Tuning a nanobody against a folate-binding domain protein

The starting design is a 114-residue nanobody directed at an aminomethyltransferase folate-binding domain-containing protein from Planctomycetota. Every structure and binding outcome here is computed, and none has been measured.

Target sequence: MVEIKLMHKSPFNVVHQKLDANFGIFDGWSLPADFGDTGAESKALSESCAVVDLCSFGRIQISGKAAKETINTLFSAENGKIRPDSWAWAKPIDYNGKTLCRIFRLNGGYTLLTQPSQTDSLCQWVQSAAEEGVSVTNVTNKTAMLGLYGPKAFDSMRGVLPFDIDHLDTGDVEKISFMMLSFTLLRGSWLDTEGLELICPAAAGPLAAGAVAKYRHKHNITPAGMDSLRRAIQQHHE

Starting nanobody: QVQLVETGGGLVQPGGSLRLSCTASGFTSKMSVMTWYRQAPGKQRELVAVIDDRTNYINYTDSVRGRFTISRDNTKNMVYLQMNSLKPEDTAVYYCNVNNQDSWGQGTQVTVSS

Predicted structure:
């Protein structure tokens, strides 16, 4: 039996409770397991648009003059090196264990996206191998992350956002300023399907989740829990 | 508008036992993640025990493992903490939580005095 040291609470928790989520424990996080209908939630992920809480997925910032060299030494990125303002699938080189990782590059810095169970070990691995002058910071608990997944996610989100996203292509990453807050927008998903992902400061989480919850019925956005999301990730990458 | 009411605290001698109860009301979803926390004077609130009813997962912080037992009664929306072999360092206000909500009850004082 593994000792409990910390129970993480999602910045979106107040919205999850308003949506009557059925909670569970996932990798030390208290998160929605489902919102009452895992069948409909799974269907939305594959055929329409589901909104999912991604806060338990790791976000590790890697910066400094040697960050590019560190990333290129430690990770093999899908389709070559990671372009500016983009994300890519990446595999750690000579890391012990099976992984599923993404890296995005924005404003000269890199962010490693990890599966919830692998965040701490990958963060330590990168820290131990990082070149002098490279900063490696786990910002998972200082940020919030939300995803809209499914073939209709882009169209559905176009109706919710107060700014234009038509210029974003699959793989793009962009920084957006809105109401004095900085957001990172990614076009993609953990499912290798159409998706739009938002990263913001943890304190802004309730505002972001509240906006989606307010307009979800008009734009056919289905809340989906971790049971459906984890099954979909497993099925897509097996 | 979930309301949490903790009861069962009191003054006991070292080695004694107490059974804490938590009544949860005012929510429409099932109780699924149930926790006990405690807060000693001048310290941060700390996790003591957790149960995930969905998977029957139960766990404890190391300082109470083997002495404390979390349980629940889903028909009554009740959460319990059986505390045996109490020590002075267990002295604290004990709080329950359900589904990791933001609001807290008043808590129940447990005092272990030699």
């Amino acid at each position: 039996m593994v000792e409990i040291k910390l129970m993480h609470k999602s910045p979106f928790n107040v919205v999850h409770q308003k949506l009557d989520a059925n909670f569970g424990i996932f990798d030390g996080w208290s998160l929605p397991a489902d919102f009452g209908d895992t069948g409909a939630e799974s269907k939305a992920l594959s055929e329409s648009c589901a909104v999912v809480d991604l806060c338990s997925f790791g976000r590790i910032q890697i910066s400094g003059k040697a960050a590019k060299e560190t990333i290129n030494t430690l990770f093999s990125a899908e389709n070559g090196k990671i372009r500016p303002d983009s994300w890519a699938w990446a595999k750690p080189i000579d890391y012990n264990g099976k992984t599923l990782c993404r890296i995005f590059r924005l404003n000269g810095g890199y962010t490693l996206l990890t599966q919830p169970s692998q965040t701490d070990s990958l963060c330590q691995w990168v820290q131990s191998a990082a070149e002098e002058g490279v900063s490696v910071t786990n910002v998972t608990n200082k940020t919030a992350m939300l995803g809209l997944y499914g073939p209709k996610a882009f169209d559905s989100m176009r109706g919710v956002l107060p700014f234009d996203i038509d210029h974003l292509d699959t793989g793009d990453v962009e920084k957006i300023s809105f109401m004095m807050l900085s957001f990172t927008l990614l076009r993609g998903s953990w499912l290798d399907t159409e998706g739009l992902e938002l990263i913001c400061p943890a304190a802004a989480g309730p505002l972001a989740a509240g906006a989606v919850a307010k307009y979800r019925h008009k734009h056919n956005i289905t809340p989906a829990g971790m049971d459906s999301l984890r099954r979909a990730i497993q099925q897509h990458h097996e | 508008q979930v309301q949490l009411v903790e009861t069962g605290g009191g003054l006991v001698q070292p080695g004694g036992s107490l059974r804490l109860s938590c009544t949860a009301s005012g929510f429409t979803s099932k109780m699924s993640v149930m926790t006990w926390y405690r807060q000693a004077p001048g310290k941060q609130r700390e996790l003591v025990a957790v149960i995930d009813d969905r998977t029957n997962y139960i766990n404890y912080t190391d300082s109470v493992r083997g002495r404390f037992t979390i349980s629940r009664d889903n028909t009554k929306n009740m959460v319990y903490l059986q505390m045996n072999s109490l020590k002075p360092e267990d002295t604290a206000v004990y709080y329950c939580n359900v589904n990791n909500q933001d609001s807290w009850g008043q808590g129940t004082q447990v005092t272990v005095s030699s």

Residues are numbered sequentially along each chain, without an antibody numbering scheme. The nanobody's CDR1 lies along the target's D20 and its F23–I25 strand. CDR2 also meets that strand, and reaches the target's N-terminus, A33 and D227. CDR3 sits against the target's K9, N13 and Q17. Each variant is built on the running best and compared with it, and all changes are to the nanobody.

1. Verdict on Y57→R/N59→R? Result: predicted to be highly detrimental. In the starting design's CDR2, Y57 rests on the target's I25, while N59 touches its M1 and I4 and hydrogen-bonds to its V2 backbone. The variant has no reliable pose. Two long, charged side chains may suit these greasy neighbours poorly, and the starting design stays.

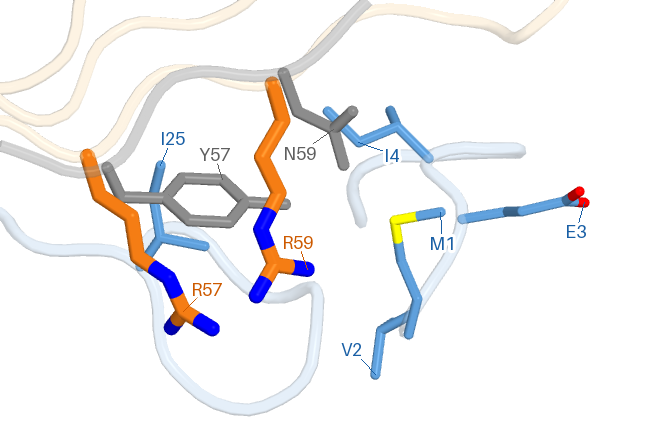
Y57→R/N59→R near the target's M1, V2, I4 and I25, with old side chains in gray, new ones in orange and target residues in blue. Each close-up shows one of several predicted models, with close polar atoms joined by dashes; only those that persist from model to model count as bonds in the text.

2. Is this binder improved by S32→W/N100→Q? Result: it appears so, by prediction. In CDR1, tryptophan trades serine's hydrogen bond to the target's F23 backbone for contact with its N22. In CDR3, glutamine keeps the contacts with the target's K9 and N13, and its extra length adds M7 and a side-chain hydrogen bond to N13. The pose also shifts, so credit is hard to assign. This becomes the running best.

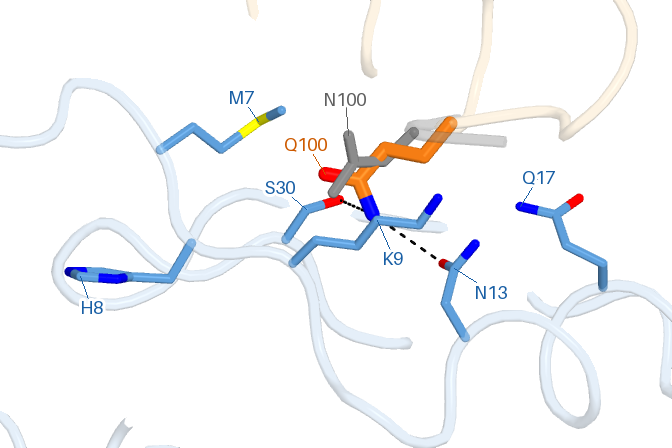
N100→Q beside the target's M7, K9 and N13.

3. How does M31→H/T35→M look for binding? Result: promising, with binding predicted to improve. M31 had no lasting contact, whereas histidine lies against the target's N22 and makes backbone hydrogen bonds to N22 and F23. Position 35 touches the target's M7 either way. Closer pairing of CDR1 with the strand may explain the gain, although the pose moves and CDR3 loses two backbone hydrogen bonds. Both changes carry forward.

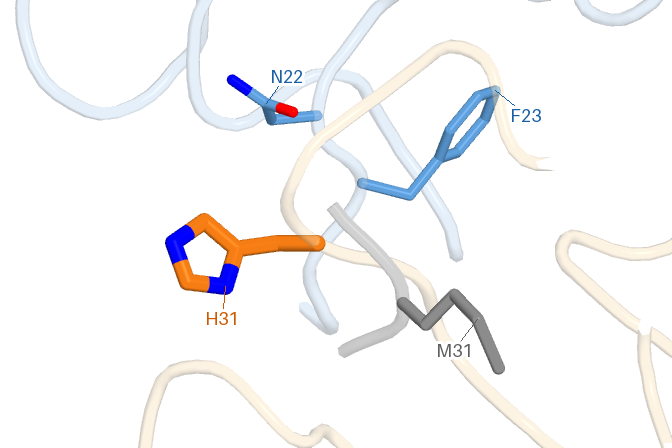
M31→H beside the target's N22 and F23.

4. Verdict on D52→K/N99→V? Result: severely detrimental in the prediction. D52, in CDR2, fits against the target's G24 and I25 and hydrogen-bonds to the I25 backbone. N99, in CDR3, touches the target's F23 and bonds to N13 through its own backbone. No dependable pose remains, and the variant is dropped. Lysine cannot accept a hydrogen bond as aspartate does, which is one possible cause.

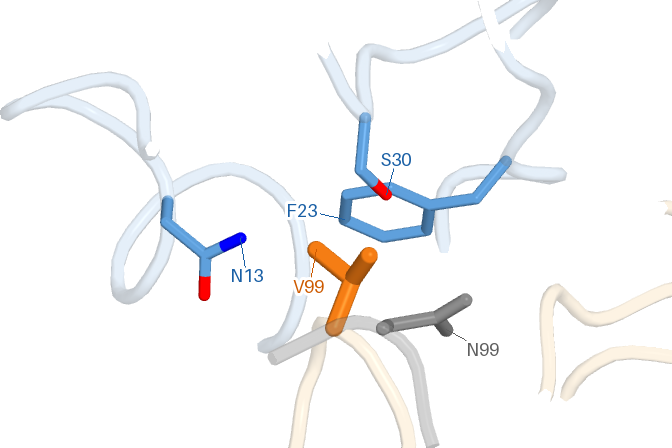
N99→V near the target's N13, F23 and S30, with the variant laid onto the earlier design's pose.

5. Is this binder improved by T28→N/W32→V/N56→G? Result: it appears so, as modelled. Position 28 exchanges a hydrogen bond to the target's D20 for a faint touch. Position 32 by now only grazes the target's F23, as tryptophan or valine, and position 56 makes no lasting contact in either form. These contacts do not explain the gain. All three changes join the running best.

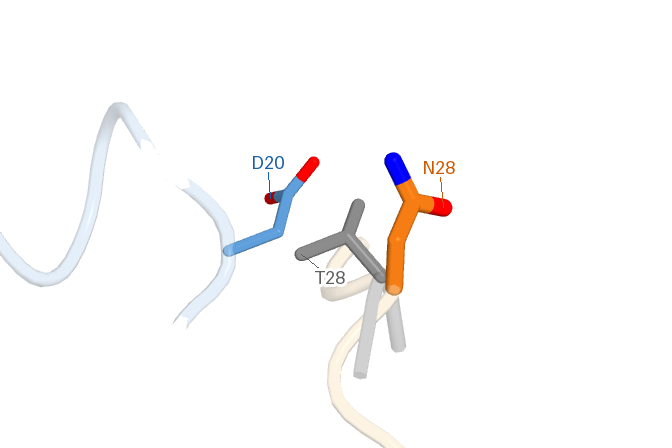
T28→N beside the target's D20.

6. How does M35→T/R54→Y look for binding? Result: promising, with better binding expected. M35 has drifted out of contact, and the restored threonine touches the target's M7. In CDR2, tyrosine gives up arginine's salt bridge to the target's D227, but hydrogen-bonds to it and lies against both D227 and A33. A ring tipped with a hydroxyl plausibly suits this partly polar patch. The pose shifts, and both changes are kept.

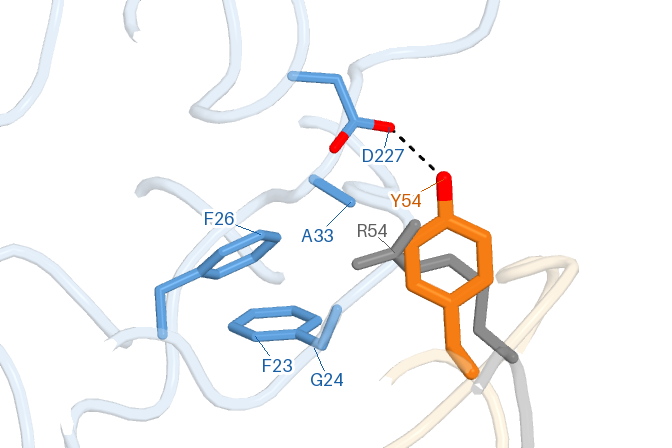
R54→Y near the target's F26, A33 and D227.

7. Verdict on D52→T/Y57→K? Result: predicted to be very detrimental. Threonine still touches the target's I25 but loses G24 and the hydrogen bond to the I25 backbone. Y57 had covered I25 and bonded to the target's L6 backbone, while lysine holds on to nothing. The nanobody's T35 and L47 also leave the target's M7. CDR2 seems to lose its footing, and neither change is kept.

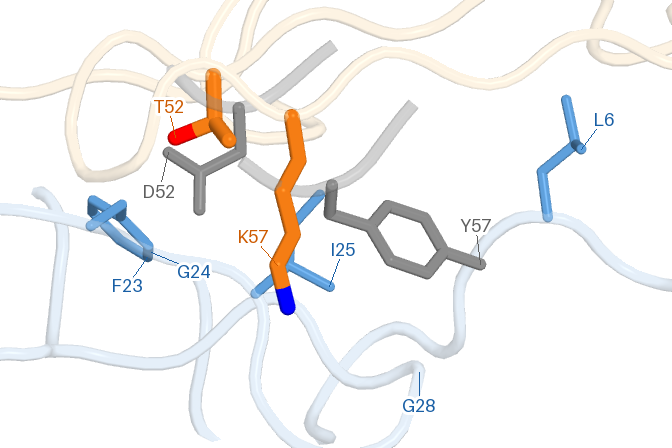
D52→T/Y57→K near the target's L6, G24 and I25.

8. Is this binder improved by S29→P/V50→T/N59→R? Result: it appears not; predicted binding worsens sharply. S29 had hydrogen-bonded to the target's A21 backbone, V50 had rested on its M7, and N59 on its L6. Proline removes a hydroxyl, while the other changes put polarity or charge beside hydrophobic side chains. Any of these could explain why no convincing pose emerges. The running best stands.

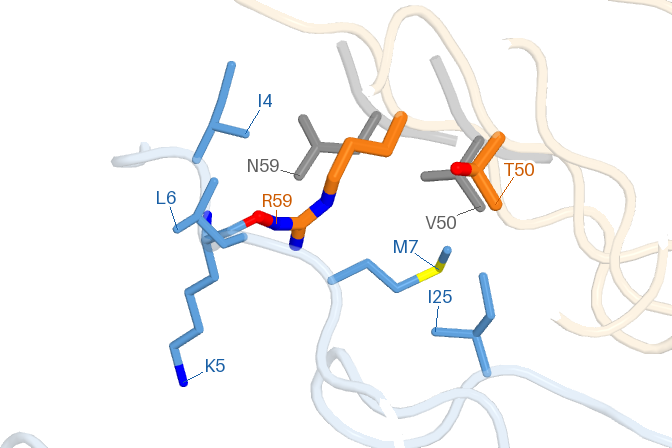
V50→T/N59→R near the target's L6, M7 and I25.

9. How does Y57→F/N59→L/N99→S look for binding? Result: poor, with a steep predicted decline. Phenylalanine lacks the hydroxyl that tyrosine can offer the target's L6 backbone. Leucine replaces a polar contact with that same L6, and serine shortens a residue that touched the target's F23 and made backbone bonds to N13 and Q17. With no trustworthy pose, the cause stays open and the variant is discarded.

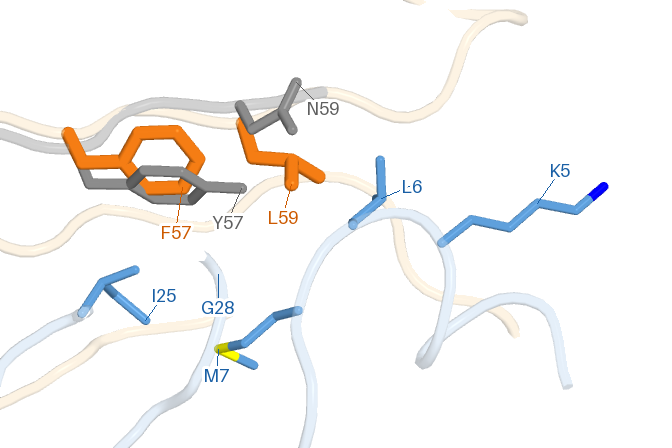
Y57→F/N59→L near the target's L6, M7 and I25, with the variant laid onto the earlier design's pose.

10. Verdict on H31→S/Q100→N? Result: detrimental, by prediction. Serine keeps the backbone pairing with the target's F23 and adds a hydrogen bond there, but no longer covers N22. Asparagine still touches the target's M7 and K9, yet trades glutamine's bonds to K9 and S30 for one to N13. Both shorter side chains may simply reach less well, and neither is adopted.

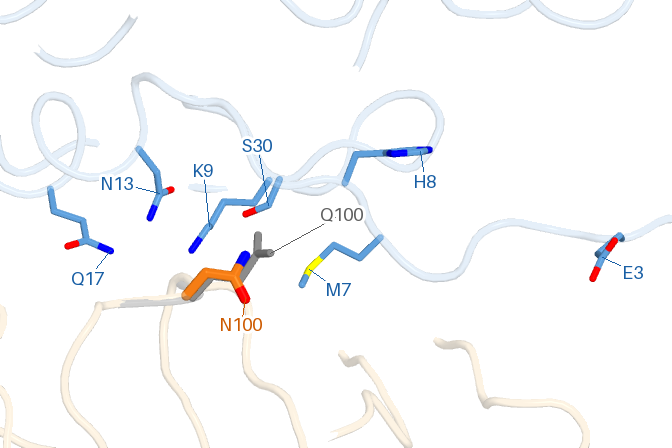
Q100→N near the target's M7, K9, N13 and S30.

11. Is this binder improved by Y54→I/Q100→D? Result: it appears not; modelled binding becomes much worse. Isoleucine loses the target's A33 and D227 and only brushes F23. Aspartate forms a salt bridge with the target's K9 but gives up the hydrogen bonds to K9 and S30. The new charge pair apparently cannot cover the combined losses, so the running best stays.

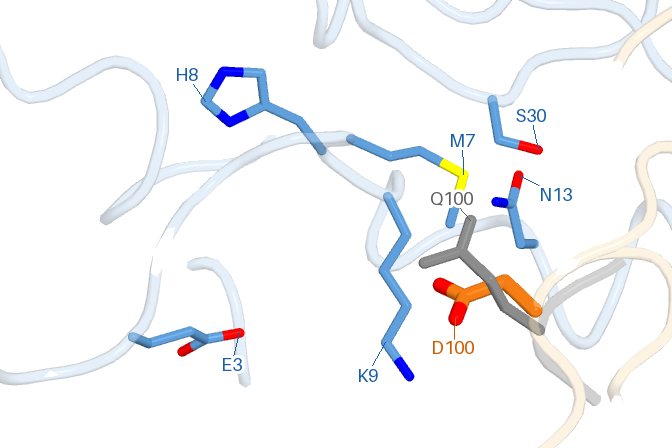
Q100→D near the target's M7, K9 and S30.

12. How does H31→N/M34→A/Q100→F look for binding? Result: poor; predicted binding deteriorates greatly, and no reliable pose is found. Asparagine replaces the ring that lay on the target's N22, and phenylalanine has no polar group for the target's S30. The nanobody's M34 made no lasting contact, but this position usually points into the core, so alanine might loosen the fold. The variant is set aside.

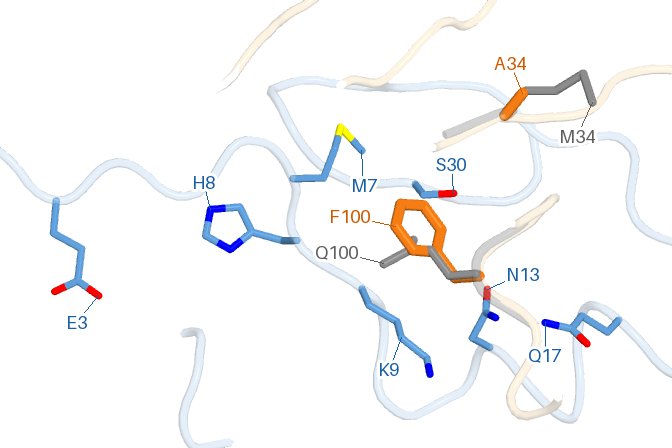
M34→A/Q100→F, shown with the target's M7, K9, N13 and S30.

13. Verdict on S29→A/V50→Y? Result: expected to be detrimental. Alanine loses the hydrogen bond to the target's A21 backbone and merely skims D20–N22. Tyrosine reaches the target's L6 and I25 as well as M7, but the nanobody's T55 lets go of I25 and F26, and its N28 leaves D20. The larger ring may gain contacts at its neighbours' expense. Neither change carries forward.

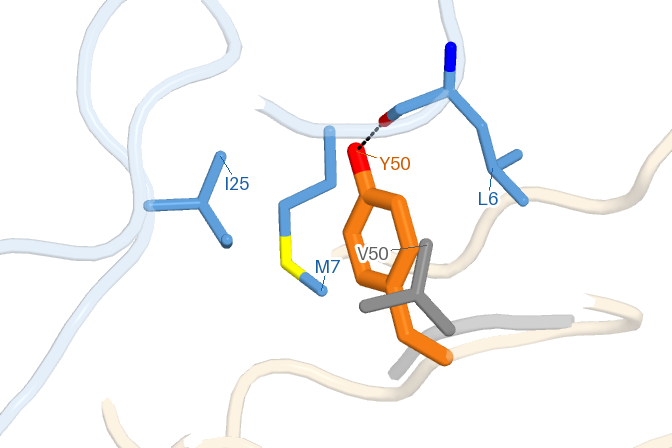
V50→Y beside the target's L6, M7 and I25.

14. Is this binder improved by Y54→R/Q100→N/Q101→R? Result: it appears not; computed binding worsens. R54 regains its salt bridge to the target's D227, N100 keeps glutamine's contacts and adds a backbone bond to N13, and R101 turns a faint touch on the target's Q17 into a hydrogen bond. Those contacts look favorable, so the cost may lie elsewhere: the nanobody's T55 leaves the target's I25 and F26, and its K30 stops resting on N22. The running best holds.

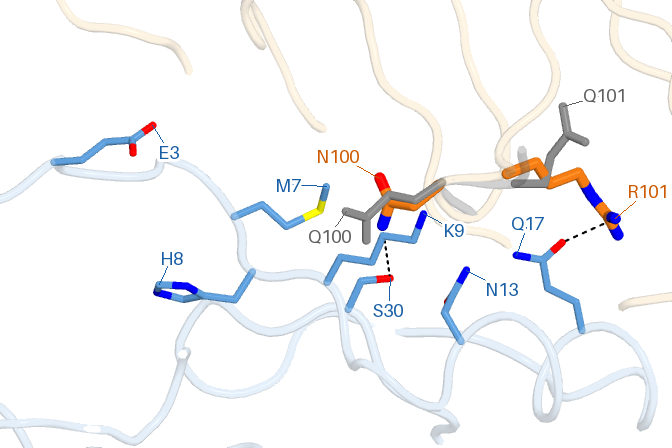
Q100→N/Q101→R near the target's K9, N13, Q17 and S30.

15. How does H31→R/Q100→W look for binding? Result: poor, with a large predicted loss. Arginine preserves the contacts with the target's N22 and F23 and adds a salt bridge to its D34. Tryptophan touches the target's M7 and K9 but drops the hydrogen bonds to K9 and S30, and the nanobody's L47 slips off M7. Bulk seems a weak substitute for a polar amide here, and the variant is rejected.

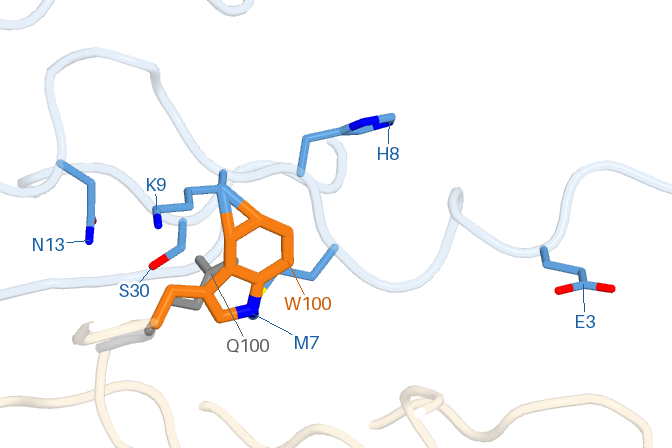
Q100→W near the target's M7, K9 and S30.

16. Verdict on V32→I/N59→A? Result: neutral, as predicted binding is about the same. Position 32 grazes the target's F23 with either side chain, and alanine only lightens the contact with the target's L6. Neither original side chain seems to carry much of the interface. The running best is unchanged.

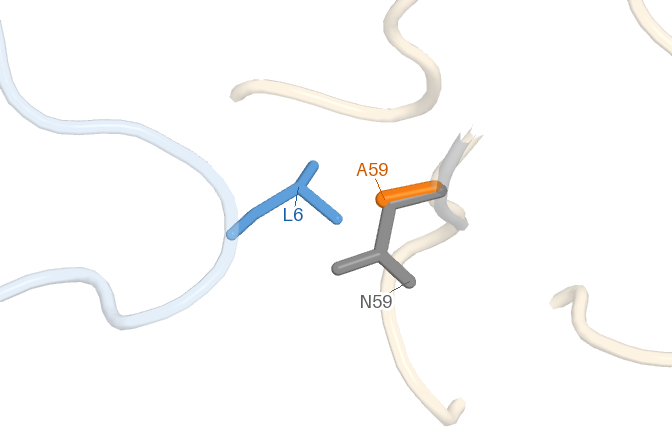
N59→A beside the target's L6.

17. Is this binder improved by S29→L/K30→T? Result: it appears not; predicted binding falls a long way. Leucine cannot make serine's hydrogen bond to the target's A21 backbone. K30 had lain along the target's N22 and bonded to it through its own backbone, and a short, branched threonine may disturb that fit. The variant has no credible pose and is not kept.

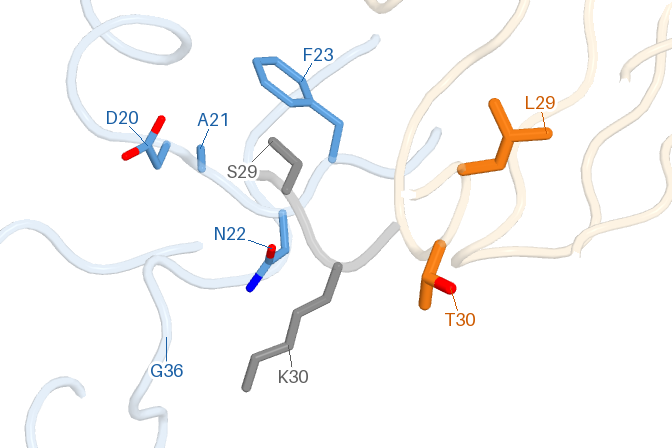
S29→L/K30→T near the target's D20, A21, N22 and F23, with the variant laid onto the earlier design's pose.

The best design overall is variant 6, which differs from the start by T28→N/M31→H/S32→V/R54→Y/N56→G/N100→Q. It is predicted to bind far better than the starting nanobody, with a confidently modelled interface.

Final nanobody: QVQLVETGGGLVQPGGSLRLSCTASGFNSKHVVMTWYRQAPGKQRELVAVIDDYTGYINYTDSVRGRFTISRDNTKNMVYLQMNSLKPEDTAVYYCNVNQQDSWGQGTQVTVSS

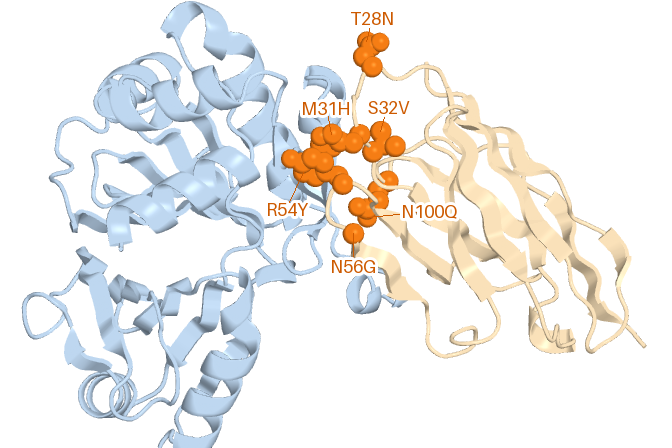
The whole final complex, with the target in pale blue, the nanobody in pale orange and the side chains that differ from the start as orange spheres.

So what does this target want? Every variant combines changes, so single-position preferences are inferences. Along the target's A21–I25 stretch, the predictions favor a small hydrogen-bonding serine at nanobody position 29, K30 and H31 against N22, and an aspartate at 52 that bonds to the I25 backbone. Around the target's hydrophobic L6, M7 and I25, they favor compact side chains at V33, T35 and V50, supported by framework L47, and a tyrosine at 57 that supplies both ring and hydroxyl.

At the target's A33 and D227, the predictions favor tyrosine at nanobody position 54. In CDR3 they favor N99 against the target's F23, a neutral glutamine at 100 reaching M7, K9 and S30, and D102 paired with K9. Positions 32 and 59 appear to tolerate isoleucine and alanine, respectively.

The predictions discourage positive charge at nanobody positions 52, 57 and 59, aromatic or acidic side chains at 100, and removing the hydroxyl at 29 or 57. They also give little reason to add a salt bridge or extra bulk when it comes at the cost of existing hydrogen bonds.